# Fitting a minibinder to a bacterial AMMECR1 domain

This site on a bacterial AMMECR1 domain-containing protein poses a mixed chemical problem. A binder must satisfy the exposed backbone of a strand edge, cover hydrophobic patches, and accommodate a loop where a charged arginine sits among prolines and a phenylalanine.

Target sequence: MTDAPPVLTPEQRSALLAIARRAIRERARGAQDVTPAADDPVFHTPGAAFVTITRDGELRGCIGYVDPIKPLAEAVAQCAASAATADPRFPPVTPDDLPHLRVEVSVLSPLRVIPDPTEVEVGAHGLYISQAGRHGLLLPQVATQFGWDRETFLRQACLKAGLPGDAWKRGAEIQVFTVDHFTDDLPVE

Starting binder, 63 residues: MNFEEELTREEIRELDKKYGLYFAFLDEEGEDYVILMSEDGKYMLDATKIDDNNFIVKFIEIQ

Every structure and effect here is computed, not measured, and rests on how a structure prediction model rates the interface. Each design modifies the incumbent, the best binder so far.

## The loop after the binder's first helix

What does Y22→N do to a binder residue whose backbone hydrogen-bonds to target R89?

Prediction: The substitution is computed to be favorable and enters the incumbent. N22 only grazes target R89 and the hydrogen bond disappears, so the contacts do not explain the gain.

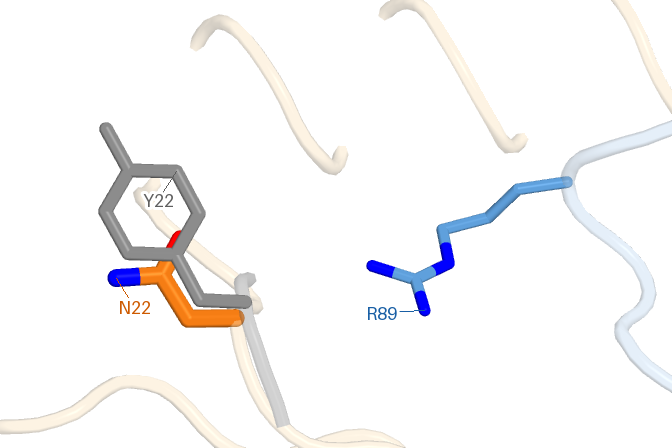
Y22→N, with the old side chain in gray, the new one in orange and target R89 in blue. Only one of the repeated predictions is pictured each time, with dashes for its possible hydrogen bonds; the description keeps to bonds found in a majority of the models.

Binder L21 also bonds to target R89 through its backbone. How does L21→F fare?

Prediction: It is computed to be strongly unfavorable, and leucine stays. The binder cannot be placed reliably, perhaps because this loop depends on leucine's shape.

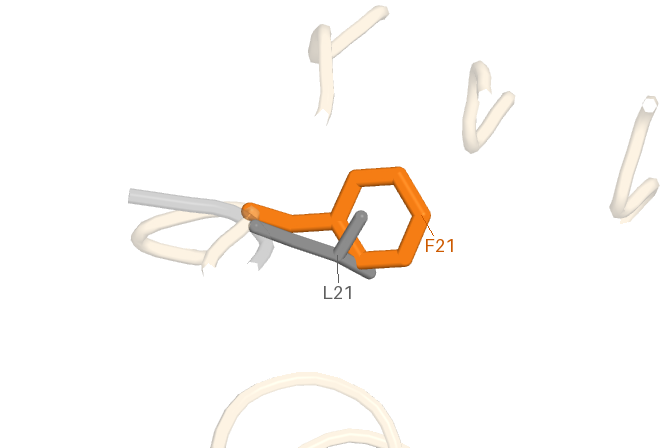
L21→F, overlaid on the incumbent's pose.

## The paired strands and the first helix

On the binder's second strand, L26 touches target I63 and S82 and pairs with the backbone of target G64. What follows from L26→Y?

Prediction: Tyrosine is computed to be unfavorable and is dropped. It keeps target G64 and I63 but trades S82 for Y65, suggesting that the ring fits this space less well.

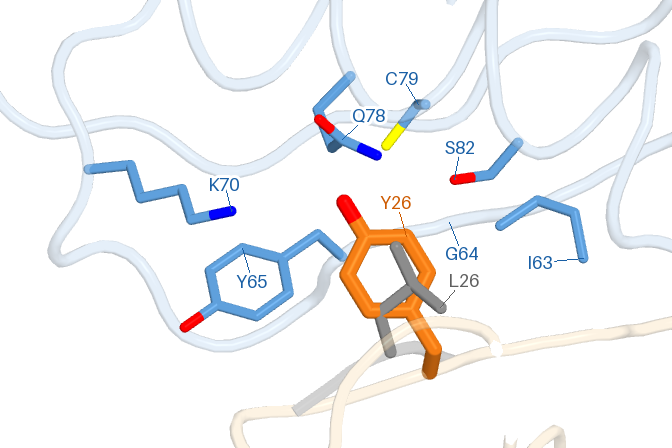
L26→Y among target I63, G64, Y65 and S82.

What about R9→L/L26→N/E31→K? Besides L26, this replaces the binder's helical R9, which bonds to the backbone of target D87 and F90 and rests against F90 and P91. Binder loop residue E31 forms a salt bridge with target R27, bonds to Q78 and S82, and touches A86.

Prediction: Computed to be strongly unfavorable, the set is discarded. The binder sits differently, and no new residue holds a steady contact. Lost hydrogen bonds, lost packing and charge reversal could all contribute.

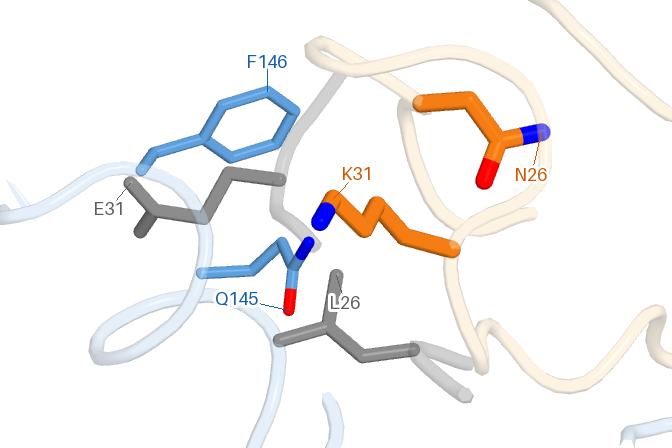
L26→N/E31→K with target Q145 and F146, the old binder overlaid on the new pose.

How does R9→Y/N22→D/D27→L compare? Binder R9 bonds to the target loop, while binder loop residues N22 and D27 only brush target R89 and Y65, respectively.

Prediction: The incumbent stays, as this design is computed to be unfavorable. Y9 lies along target P88 through P91 without arginine's hydrogen bonds, D22 remains marginal, and L27 has no steady partner. The binder shifts and loses its salt bridge to target R27, so the cost may be spread across the interface.

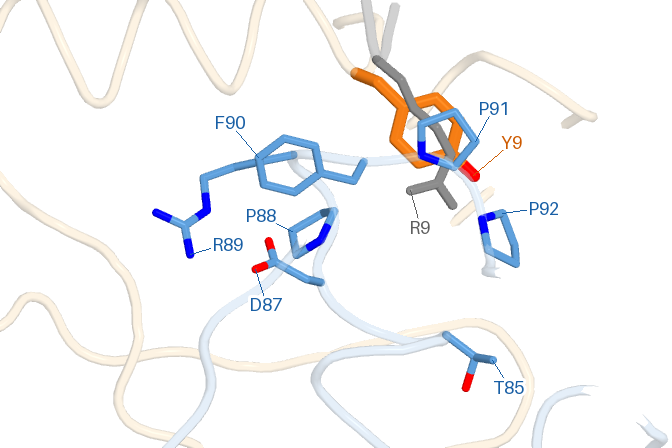
R9→Y beside target D87 through P92.

What happens with R9→D/F23→W/L26→W? Alongside R9 at the target loop and L26 at the strand edge, this changes binder F23, a second-strand residue touching target L139.

Prediction: The combination is computed to be strongly unfavorable and is set aside, with no reliable placement. An acid facing backbone carbonyls and two bulky rings on one strand are plausible, but inseparable, causes.

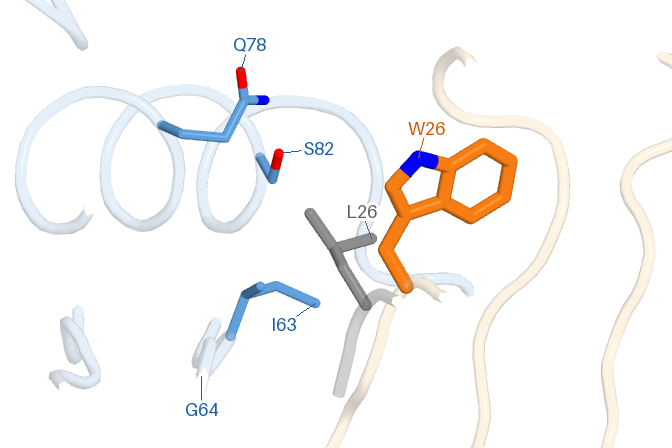
L26→W overlaid on the incumbent's pose, near target I63, G64, Q78 and S82.

What does R9→K do alone, where binder arginine bonds to the backbone of target D87 and F90?

Prediction: Despite conserving charge, it is computed to be strongly unfavorable, so R9 remains. Lysine touches target P88 and keeps the bond to F90 but loses D87. Its single amine probably cannot span the loop as arginine's broad guanidinium group does.

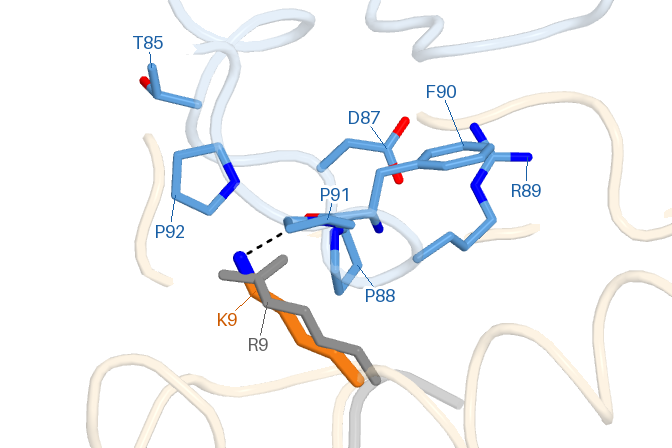
R9→K beside target D87, P88 and F90.

And R9→G, which removes that loop-bonding side chain altogether?

Prediction: Glycine is computed to be unfavorable and is not kept. It scarcely reaches target P88 and R89. Lost hydrogen bonds likely matter, though the contacts do not explain why lysine fares worse.

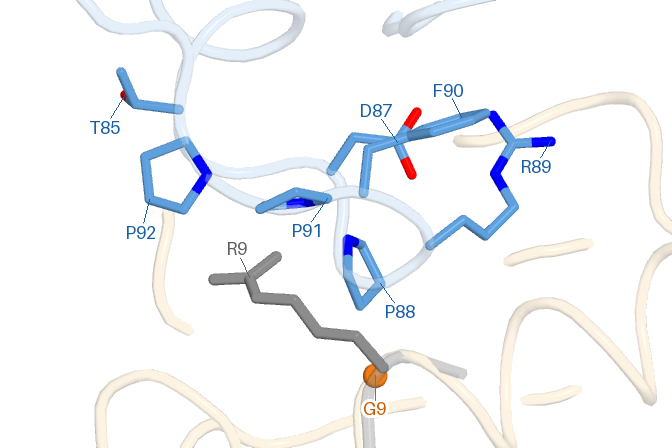
R9→G beside target D87 through P92.

Farther along the binder helix, D16 packs against target R89 and forms a salt bridge with it. What comes of D16→Y?

Prediction: This substitution is computed to be favorable and joins N22 in the incumbent. Y16 lies against target R89 and F90, while binder R13 and the N22 backbone gain hydrogen bonds to R89. Covering these flat side chains with a ring may be worth more than an exposed charge pair.

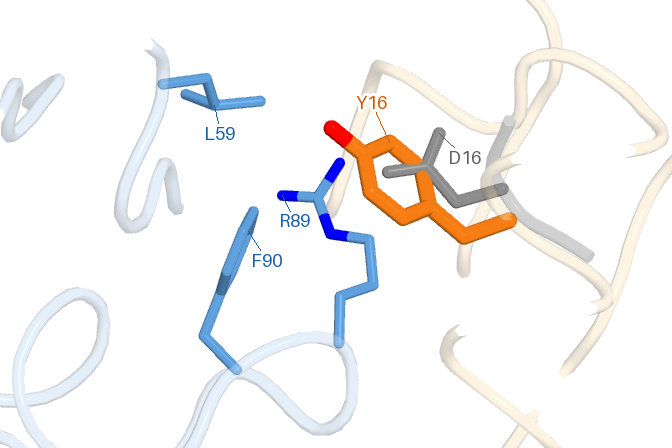
D16→Y with target L59, R89 and F90.

## The aromatic patches and their neighbors

Binder loop residue D40 touches target W148. Does D40→E make a difference?

Prediction: The effect is computed to be neutral, and D40 stays. The longer acid also reaches target F146, without evident benefit.

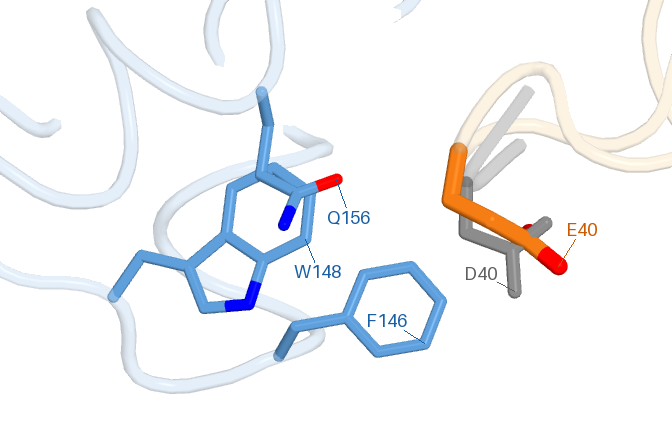
D40→E near target F146, W148 and Q156.

In the binder helix, R13 bonds to the backbone of target R89 and leans on F90. What is the effect of R13→A?

Prediction: Alanine is computed to be neutral, leaving the incumbent unchanged. It only skims target R89, so this arginine's contacts appear dispensable.

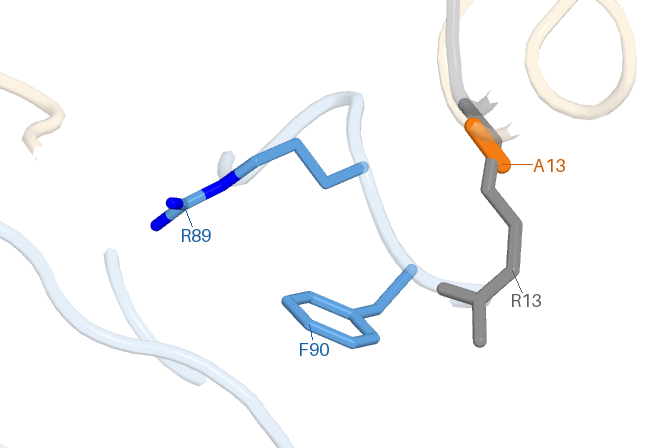
R13→A with target R89 and F90.

What does Y16→F do to the binder ring covering target R89 and F90?

Prediction: The exchange is computed to be neutral, and Y16 is retained. Phenylalanine covers the same pair, implying that the ring matters more than the hydroxyl.

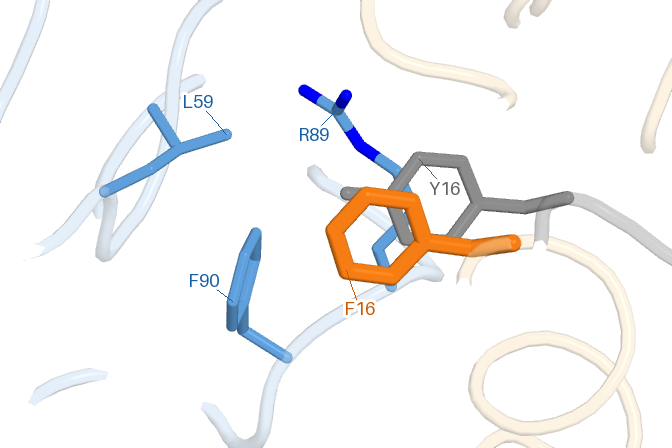
Y16→F with target L59, R89 and F90.

How does R9→W/F25→L/E39→I fare? Binder R9 bonds to the target loop, F25 on the second strand touches target F50 and V66, and loop residue E39 meets target V142.

Prediction: The trio is computed to be strongly unfavorable and is dropped. W9 rests on target F90 and P91 without hydrogen bonds, while L25 adds target G64 and I39 adds target F146. Binder Y16 and E31 lose some packing. Losing arginine is a likely cause, though not isolated here.

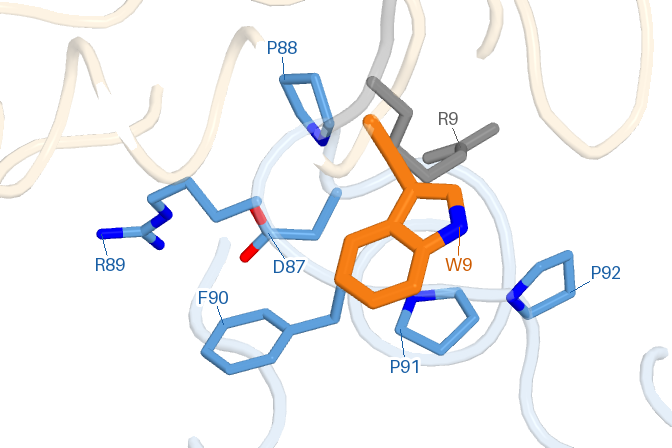
R9→W beside target D87, F90 and P91.

What about Y16→W/F25→V/E39→D? These binder positions touch target R89 and F90, F50 and V66, and V142, respectively.

Prediction: Together they are computed to be favorable, and all three enter the incumbent. W16 extends its coverage to target L59, V25 sits against target G64 and V66, and D39 meets target F146. Binder R9 gains a bond to the backbone of target P88. The broader ring may help, but no single substitution can take the credit.

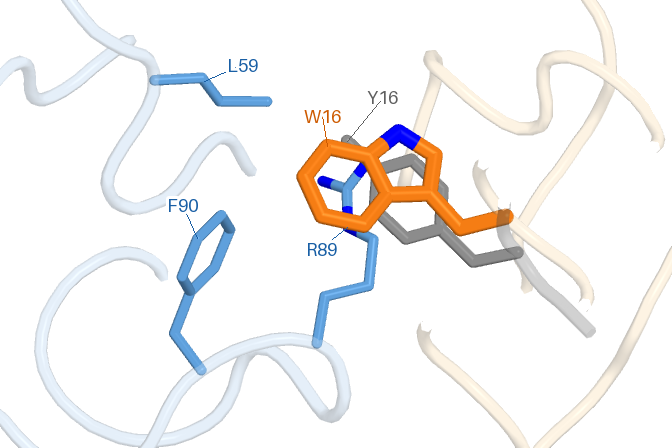
Y16→W with target L59, R89 and F90.

What results from W16→Y/K17→L/F23→Q? Binder W16 covers target L59, R89 and F90, its helix neighbor K17 has no steady partner, and binder F23 now touches target F50, V66 and L139.

Prediction: The design is computed to be neutral and is not adopted. Y16 gives up target L59, L17 makes no lasting contact, and Q23 exchanges hydrophobic packing for a hydrogen bond to target K160. Gains and losses may cancel.

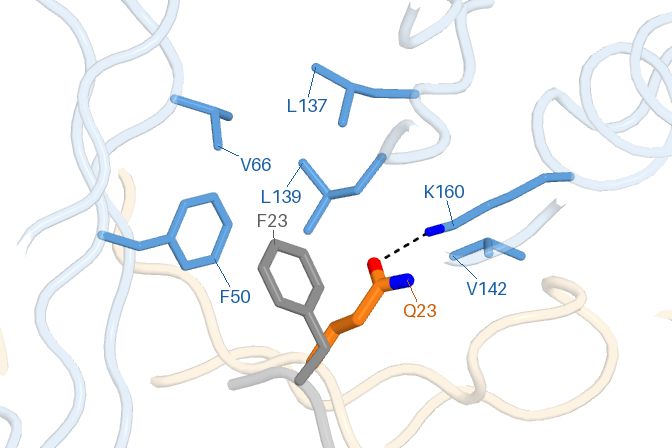
F23→Q among target F50, V66, L139 and K160.

## The binder's helix-to-strand connection

How does L21→I affect the binder position whose backbone bonds to target R89?

Prediction: The isomer is computed to be strongly unfavorable, and leucine stays. The hydrogen bond survives, so the contacts offer no explanation. Branching next to the backbone may strain the loop.

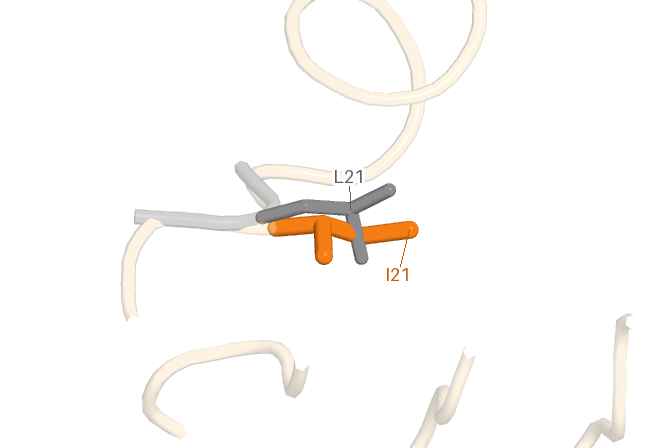
L21→I, with no target residue close enough to draw.

What does the smaller, polar L21→T do at that same backbone contact?

Prediction: Threonine is computed to be unfavorable, and the incumbent stands. T21 loses the bond and only brushes target L59 and R89, while binder R9 rearranges its contacts. With phenylalanine and isoleucine also costly, leucine's particular shape may support the local fold.

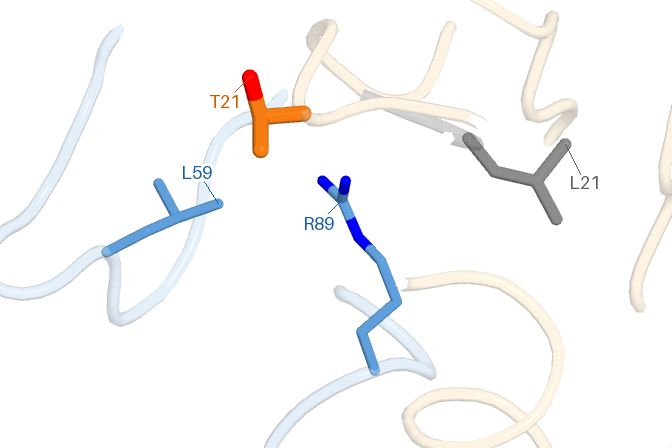
L21→T with target L59 and R89, the old binder overlaid on the new pose.

## The whole interface

The best design carries D16→W/Y22→N/F25→V/E39→D. It is computed to be far more favorable than the start, with a confidently predicted interface.

Final sequence: MNFEEELTREEIRELWKKYGLNFAVLDEEGEDYVILMSDDGKYMLDATKIDDNNFIVKFIEIQ

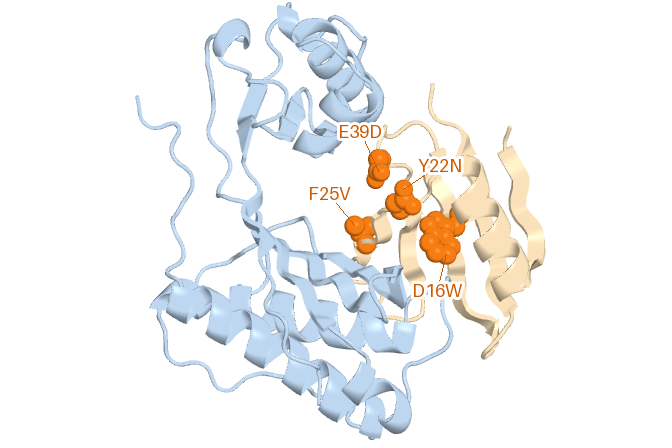
The final complex, with the target pale blue, the binder pale orange and side chains that differ from the start as orange spheres.

The predictions favor a binder that both hydrogen-bonds to and covers the target loop from D87 to P91. That means arginine at binder position 9 for the backbone carbonyls, and an aromatic ring at 16 over target R89 and F90. In the adjoining binder loop, they favor leucine at 21 and asparagine over tyrosine at 22.

Binder A24 and L26 pair with the backbone of target G64, with leucine preferred to tyrosine at 26. The modelled interface also keeps hydrophobic residues around target P88 and binder E31 against target R27, though neither feature is tested alone. Binder V25 and D39 are supported only together with W16, while position 13 tolerates alanine and 40 accepts either acid.

The predictions argue against replacing binder R9 or L21, even with close relatives such as lysine and isoleucine. At these positions, shape seems to matter beyond charge or hydrophobicity.